The target is an AAA domain protein from Acinetobacter: MKILVTGRPASGKSIFAKHLKTEYPDFTIIESDDCGLDRKWFYTSIKNTENCIVVVQHKKLIQVPIEFDKSYECTRLSNDMFQVNDGSNVEFFEFSKM

The starting binder is a 119-residue nanobody: QVQLQESGGGLVQAGGSLRLSCAASGFTDSGAPMGWYRQAPGKEREFVAWIYRAGVLDYADSVKGRFTISRDNAKNTVYLQMNSLKPEDTAVYYCARDRGGSESDLLYWGQGTQVTVSS

Predicted starting complex, target first:
């Protein structure tokens, strides 16, 4: 199962990915900024990991065809709050409670 | 030591233009994502524009078609060309840069440059 988490810089996406890992403890978090300068590692890691949470700042940064079973978009609302949109529902989160 | 230095702010009449610059120094990753945020008095800091590693650009809806972000990696500098300025664009503009590592939400910040748009 592959989960996508997207969001602009400072959107809460990395925090939300860690929150998902409490529900999916055996999933690997693969974040684009962990790739440094080598995007091949990023795509190879996704391909070779059946159960993963992929974290990117923007969907256009995924330049190969990958199907995701779930997608979440994080948007910062304030210094204290962000929202997560799964395409059907919007849920609200406090940075301090995460 | 790393540093982000903004310049190009000032006073401009509505409909005018300004070009902001952000010079980055002390960073080893010349391709790190960078961009701009702004903060008007009494408001939260808000997203303006961003350049990602792959050259993907992102803009806030309120500035699309008016602002253009660009970058010169040889100079380690990011620019914000602001056209058709409105009084609601009045803010302190902050340069920001990705910190890298496992936390993609962490940013380095500049000190900010004031942009004032008069009617």
């Amino acid at each position: 199962m592959k989960i996508l988490v997207t969001g602009r810089p400072a959107s809460g996406k990395s925090i939300f990915a860690k929150h998902l890992k409490t529900e999916y403890p055996d999933f690997t978090i693969i974040e684009s900024d962990d790739c440094g300068l080598d995007r091949k590692w990023f795509y190879t890691s996704i391909k070779n990991t059946e159960n993963c949470i992929v974290v990117v700042q923007h969907k256009k940064l995924i330049q190969v065809p990958i199907e995701f079973d779930k997608s979440y978009e994080c948007t910062r609302l304030s210094n204290d709050m962000f929202q997560v949109n799964d395409g059907s529902n919007v849920e609200f989160f406090e940075f301090s409670k995460m | 030591q790393v540093q982000l230095q903004e310049s190009g702010g000032g006073l401009v009449q509505a409909g005018g233009s300004l070009r902001l610059s952000c010079a980055a120094s002390g960073f080893t990753d010349s391709g790190a994502p960078m961009g701009w945020y702004r903060q008007a008095p009494g408001k939260e800091r808000e997203f303006v524009a961003w350049i990602y590693r792959a050259g993907v650009l992102d803009y806030a809806d309120s500035v699309k078609g008016r602002f253009t972000i660009s970058r010169d990696n040889a100079k380690n500098t990011v620019y914000l060309q602001m056209n058709s300025l409105k009084p609601e664009d009045t803010a302190v503009y902050y340069c920001a840069r990705d910190r890298g590592g496992s936390e993609s939400d962490l940013l380095y910040w500049g000190q900010g440059t004031q942009v004032t748009v008069s009617s």

The site includes the target's Arg8 to Ile15 stretch, a region around Asp33 and Arg39, and a patch from Gln57 to Gln63. The nanobody meets it mainly through two loops, CDR2 and CDR3. Numbering is sequential along each chain and follows no antibody scheme.

All structures and binding changes here are computed predictions, not measurements. Each candidate makes substitutions in the parent sequence, the best nanobody so far, and is compared with it.

## Position 103

What does serine in place of Glu103 do in CDR3?

Prediction: Binding is expected to stay about the same, so the parent sequence stands. Glutamate forms a salt bridge with the target's Lys18, whereas serine only grazes Ser14 and Glu31. The bridge appears dispensable.

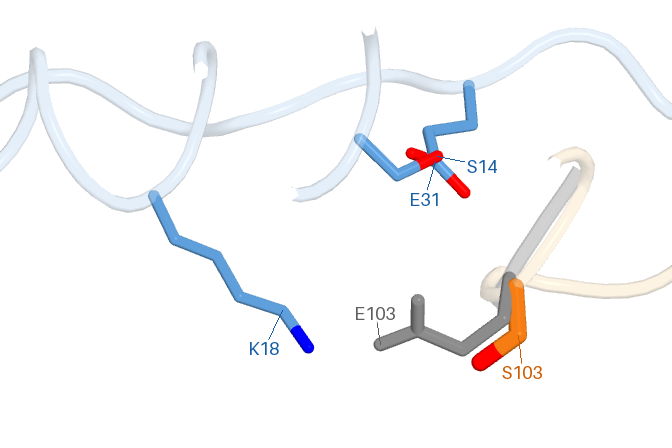
Serine (orange) in place of Glu103 (gray), with target residues Ser14, Lys18 and Glu31 in blue. The close-ups each come from a single predicted structure, whose polar contacts are dashed; the discussion ignores those that don't recur across predictions.

## Position 104

How about glycine in place of neighboring Ser104?

Prediction: This is expected to be a comparable binder, and it is not kept. Serine hydrogen-bonds to the target's Lys13, Ser14, Glu31 and Gln57. Glycine offers just a backbone bond to Lys13, suggesting that the network adds little overall.

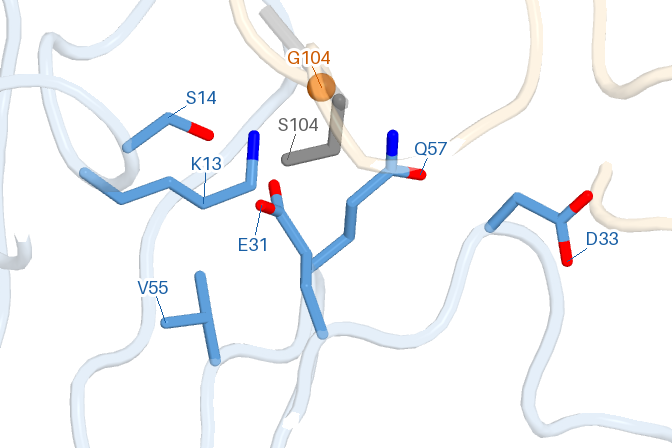
Glycine in place of Ser104, near target Lys13, Ser14, Glu31 and Gln57.

## Position 32

Does proline in place of Ala32, in CDR1, matter?

Prediction: No real change is expected, and alanine stays. Neither residue holds a lasting contact with the target.

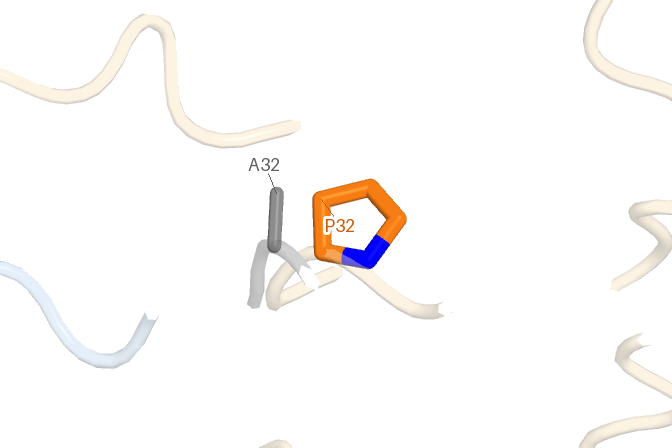
Proline in place of Ala32, with no target residue near enough to show.

## Position 52

What happens with phenylalanine in place of Tyr52 in CDR2?

Prediction: The candidate is expected to be a weaker binder and is dropped. Tyrosine rests against the target's Gln57, His58 and Leu61. Its hydroxyl may suit these partly polar surroundings, but the phenylalanine complex is too uncertain for its contacts to be read.

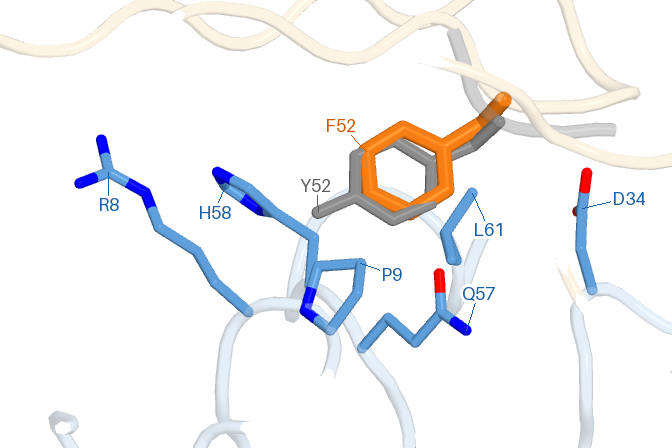
Phenylalanine in place of Tyr52, with target Gln57, His58 and Leu61.

## Positions 58 and 102

What of glutamate in place of Asp58 in CDR2, with arginine in place of Ser102 in CDR3?

Prediction: A similar binder is expected, and neither substitution is retained. Glutamate preserves the salt bridge to the target's Arg8 but loses the packing against target His58. Position 102 merely brushes the target, at Ser14 and Glu31 before and Asp33 and Asp34 after.

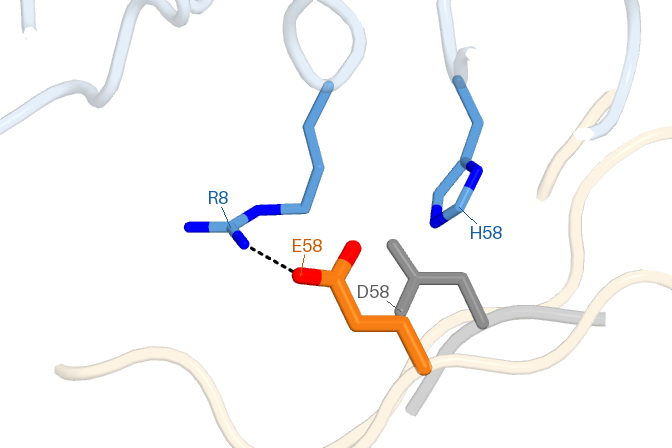
Glutamate in place of Asp58, beside target Arg8 and His58.

## Position 54

How does tryptophan in place of Ala54 fare in CDR2?

Prediction: It is expected to make a much stronger binder, which becomes the parent sequence. Alanine scarcely reaches the target's Leu61 and Gln63, while tryptophan lies against Arg39, Phe42 and Leu61. Its broad ring probably covers nonpolar surface, including the arginine's hydrocarbon stem, that a methyl group leaves exposed.

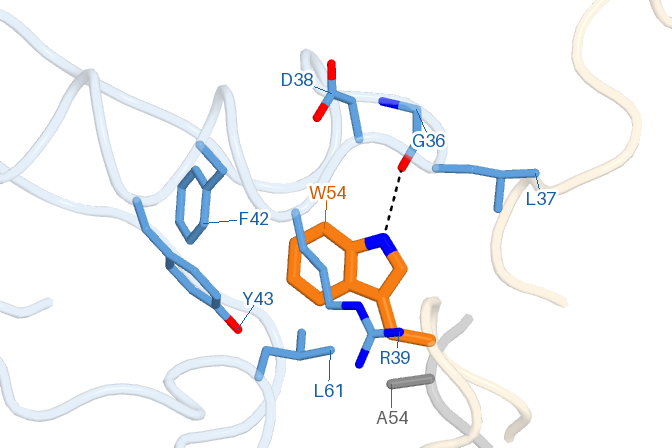
Tryptophan in place of Ala54, among target Arg39, Phe42, Tyr43 and Leu61.

## Position 98

What does glutamate in place of Asp98 do in CDR3?

Prediction: A stronger binder is expected, and Glu98 joins Trp54 in the parent sequence. Both acids hydrogen-bond to the target's Gln57 and sit near the like charge of Asp33. Glutamate adds a salt bridge to target Lys13 and packing against Pro9 and Gln57, plausibly because its extra carbon extends its reach.

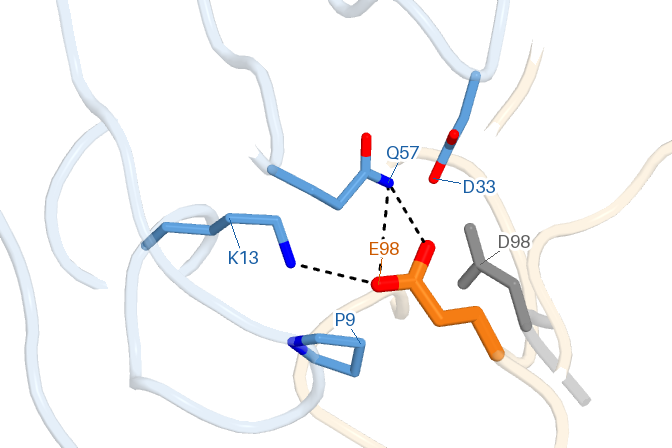
Glutamate in place of Asp98, with target Pro9, Lys13, Asp33 and Gln57.

## Positions 54 and 105

What about tyrosine in place of Trp54, with phenylalanine in place of CDR3's Asp105?

Prediction: This pair is expected to give a much weaker binder and is discarded. Tyrosine keeps contact with the target's Arg39 and bonds to the Leu37 backbone, but loses Ser32, Phe42 and Leu61. Phenylalanine gives up aspartate's hydrogen bonds to the target backbone from Gly12 to Ile15, and leans on Ile15 and Phe95. Either substitution could be responsible.

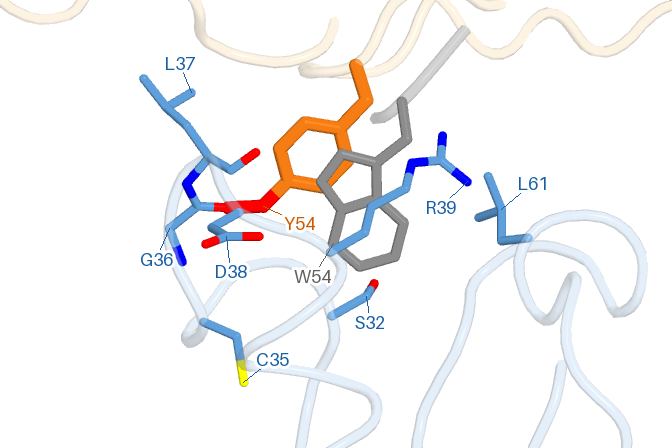
Tyrosine in place of Trp54, near target Ser32, Leu37, Arg39 and Leu61.

## Position 30

Does asparagine in place of Ser30, in CDR1, matter?

Prediction: Expected binding is essentially unchanged, and the parent sequence keeps serine. Neither of these small polar side chains engages the target consistently.

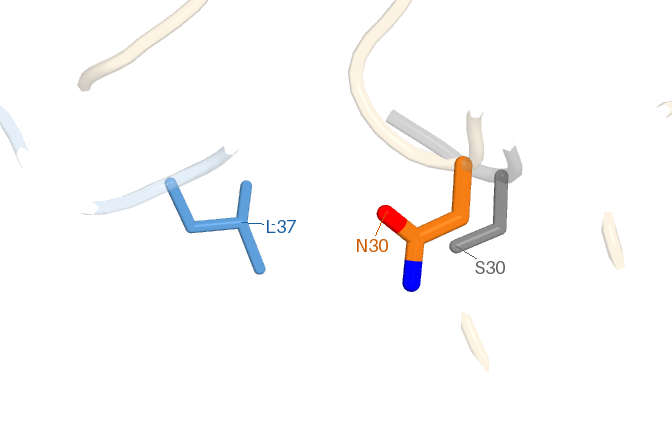
Asparagine in place of Ser30, with target Leu37.

## Position 50

How does isoleucine in place of Trp50 fare in CDR2?

Prediction: A weaker binder is expected, so tryptophan stays. Both residues touch the target's Pro9, and the contacts alone do not explain the difference. A flat aromatic face may simply fit proline better than a branched chain does.

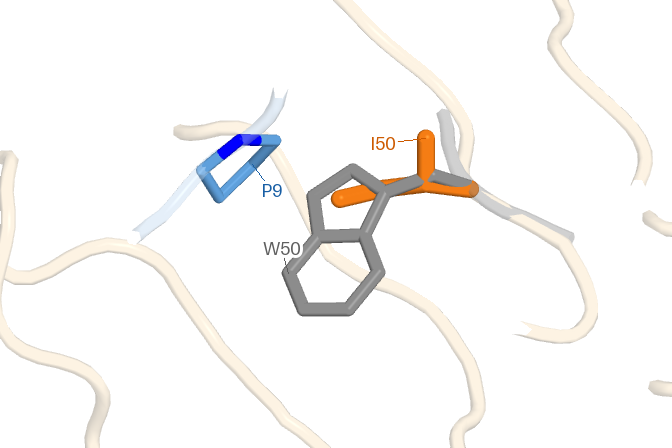
Isoleucine in place of Trp50, beside target Pro9.

## Positions 56 and 105

What follows from alanine in place of CDR2's Val56, together with tyrosine in place of Asp105?

Prediction: The candidate is expected to be a far weaker binder and is set aside. In the parent sequence, valine sits against the target's Lys60 and Leu61, and aspartate bonds to the Gly12 to Ile15 backbone. The new complex cannot be placed reliably, and the two effects cannot be separated.

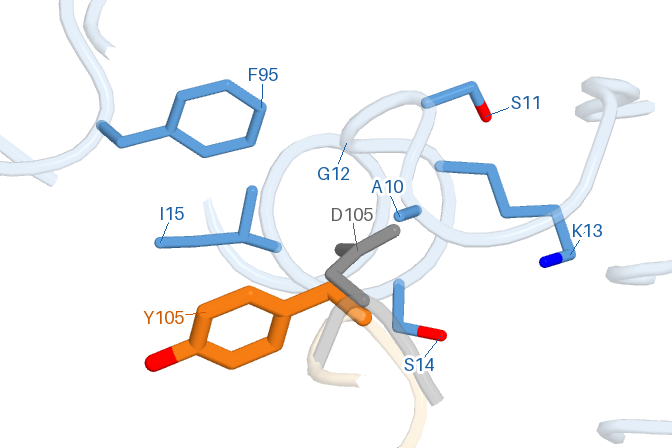
Tyrosine in place of Asp105, with target Ala10 through Ile15 and Phe95.

## Position 54 again

What happens with alanine back in place of Trp54?

Prediction: A much weaker binder is expected, and tryptophan remains. Packing against the target's Ser32, Arg39, Phe42 and Leu61 disappears, and the nanobody's adjacent Arg53 loses contacts with target Asp33. The reversal supports the value of the large ring, even with Glu98 present.

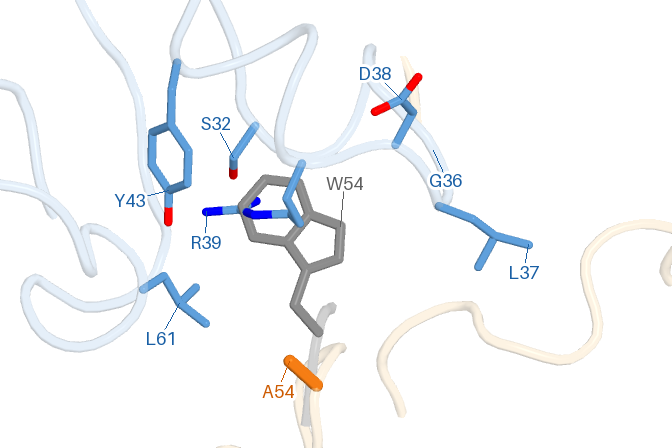
Alanine in place of Trp54, near target Ser32, Arg39 and Leu61.

## Position 56

How about glutamate in place of Val56?

Prediction: This is expected to be a weaker binder, so valine is kept. Glutamate still touches the target's Leu61 and gains a salt bridge to Arg39 and a hydrogen bond to Gln63. However, valine's packing on Lys60 goes, as do some contacts made by the nanobody's Tyr52 and Arg53. The new polar bonds may not repay those losses and the cost of stripping water from a charge.

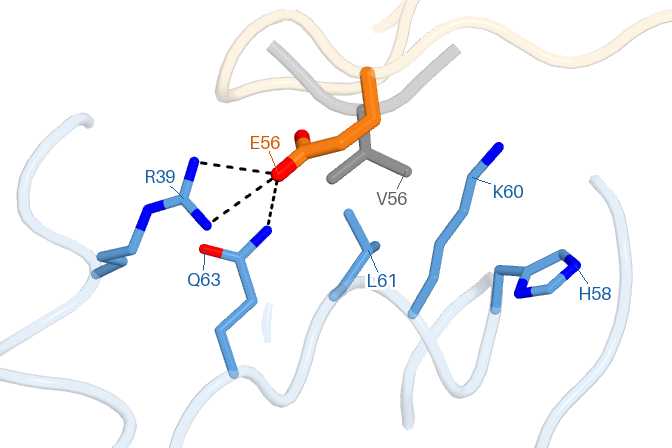
Glutamate in place of Val56, among target Arg39, Lys60, Leu61 and Gln63.

## Position 107

What does phenylalanine in place of Leu107 do in CDR3?

Prediction: It is expected to produce a much weaker binder and is not adopted. Leucine contacts the target's Ala10, while phenylalanine contacts both Pro9 and Ala10. That does not account for the decline, though the rigid ring may fit awkwardly.

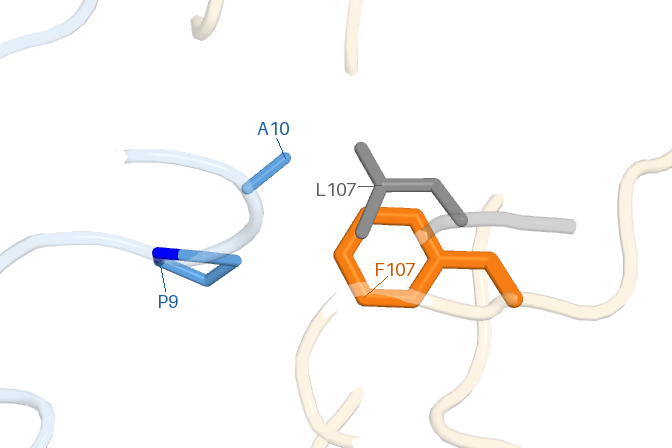
Phenylalanine in place of Leu107, beside target Pro9 and Ala10.

## Positions 50 and 104

What of proline in place of Trp50, with arginine in place of Ser104?

Prediction: A far weaker binder is expected, leaving the parent sequence unchanged. Arginine trades serine's hydrogen bonds with the target's Lys13 and Ser14 for salt bridges to Glu31 and Asp34. Proline loses the contact with target Pro9, and the nanobody's Tyr52, Trp54 and Val56 each shed some packing. Proline may distort CDR2, but neither substitution is tested alone.

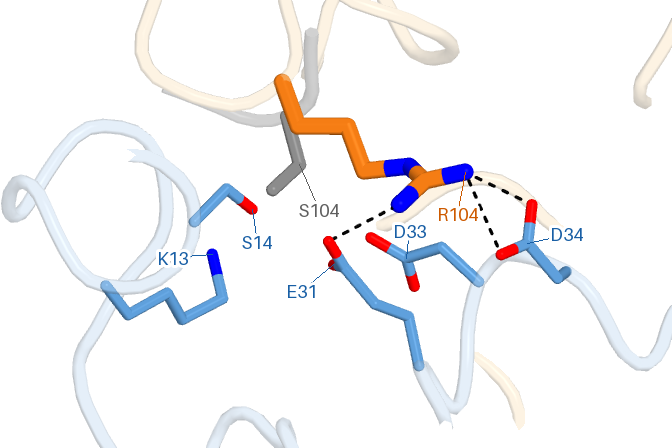
Arginine in place of Ser104, near target Ser14, Glu31, Asp33 and Asp34.

## A charge at position 54

How does glutamate in place of Trp54 fare?

Prediction: The result is expected to be a much weaker binder and is dropped. Glutamate forms a salt bridge with the target's Arg39 but abandons Ser32, Phe42 and Leu61. Charge pairing seems a poor substitute for broad packing here.

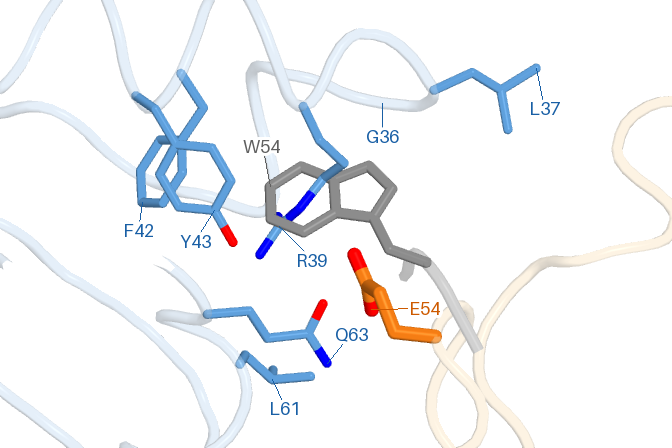
Glutamate in place of Trp54, with target Arg39, Phe42 and Leu61.

## Positions 30 and 105

What happens with asparagine in place of Ser30 and histidine in place of Asp105?

Prediction: This candidate is expected to be a stronger binder, and both substitutions are kept. Histidine gives up aspartate's bonds to the target's Gly12 to Ile15 backbone, settles against Ile15 and Phe95, and hydrogen-bonds to Arg76 through its own backbone. Asn30 has no stable contact and made no difference alone, so histidine is the likelier cause. Its polar ring may suit the boundary between these nonpolar residues and the polar loop.

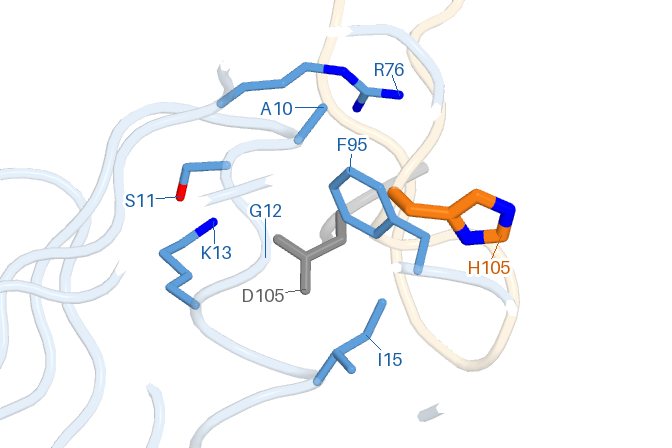
Histidine in place of Asp105, near target Ile15, Arg76 and Phe95.

## The overall best

That last candidate is the best design, and it is expected to be a much stronger binder than the starting nanobody. It carries asparagine in place of Ser30, tryptophan in place of Ala54, glutamate in place of Asp98 and histidine in place of Asp105. Its interface is modelled with confidence.

Its sequence is: QVQLQESGGGLVQAGGSLRLSCAASGFTDNGAPMGWYRQAPGKEREFVAWIYRWGVLDYADSVKGRFTISRDNAKNTVYLQMNSLKPEDTAVYYCARERGGSESHLLYWGQGTQVTVSS

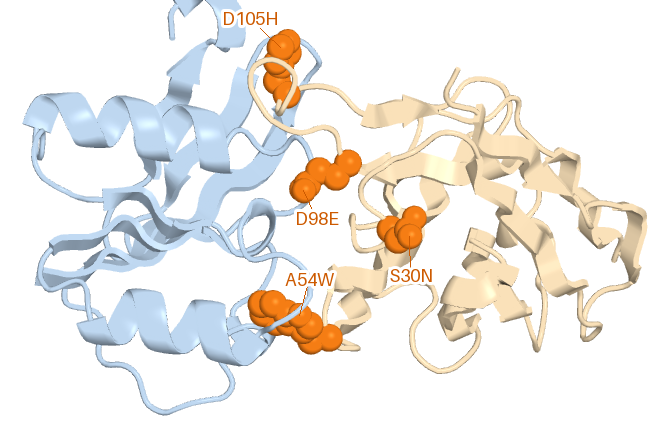
The final complex, with the target pale blue, the nanobody pale orange and the substituted side chains as orange spheres.

## What this target wants

In CDR2, the predictions most clearly favor tryptophan at position 54, spread across the target's Ser32, Arg39, Phe42 and Leu61. They also favor keeping Trp50 against target Pro9, Tyr52 against Gln57 and His58, and Val56 against Lys60 and Leu61. Either acid at nanobody position 58 can pair with target Arg8.

In CDR3, they favor glutamate at 98, long enough to reach target Lys13, and leucine at 107 beside Pro9 and Ala10. Histidine at 105 appears to suit target Ile15 and Phe95. That may not extend to other rings, since phenylalanine and tyrosine appear there only in paired substitutions with much weaker predicted binding. Positions 30, 32, 103 and 104 tolerate the single substitutions tried.

The predictions argue against alanine or glutamate at 54, isoleucine at 50, phenylalanine at 52 or 107, and glutamate at 56. Around the target's Arg39 and Leu61 in particular, they favor well-fitted nonpolar packing over a new salt bridge.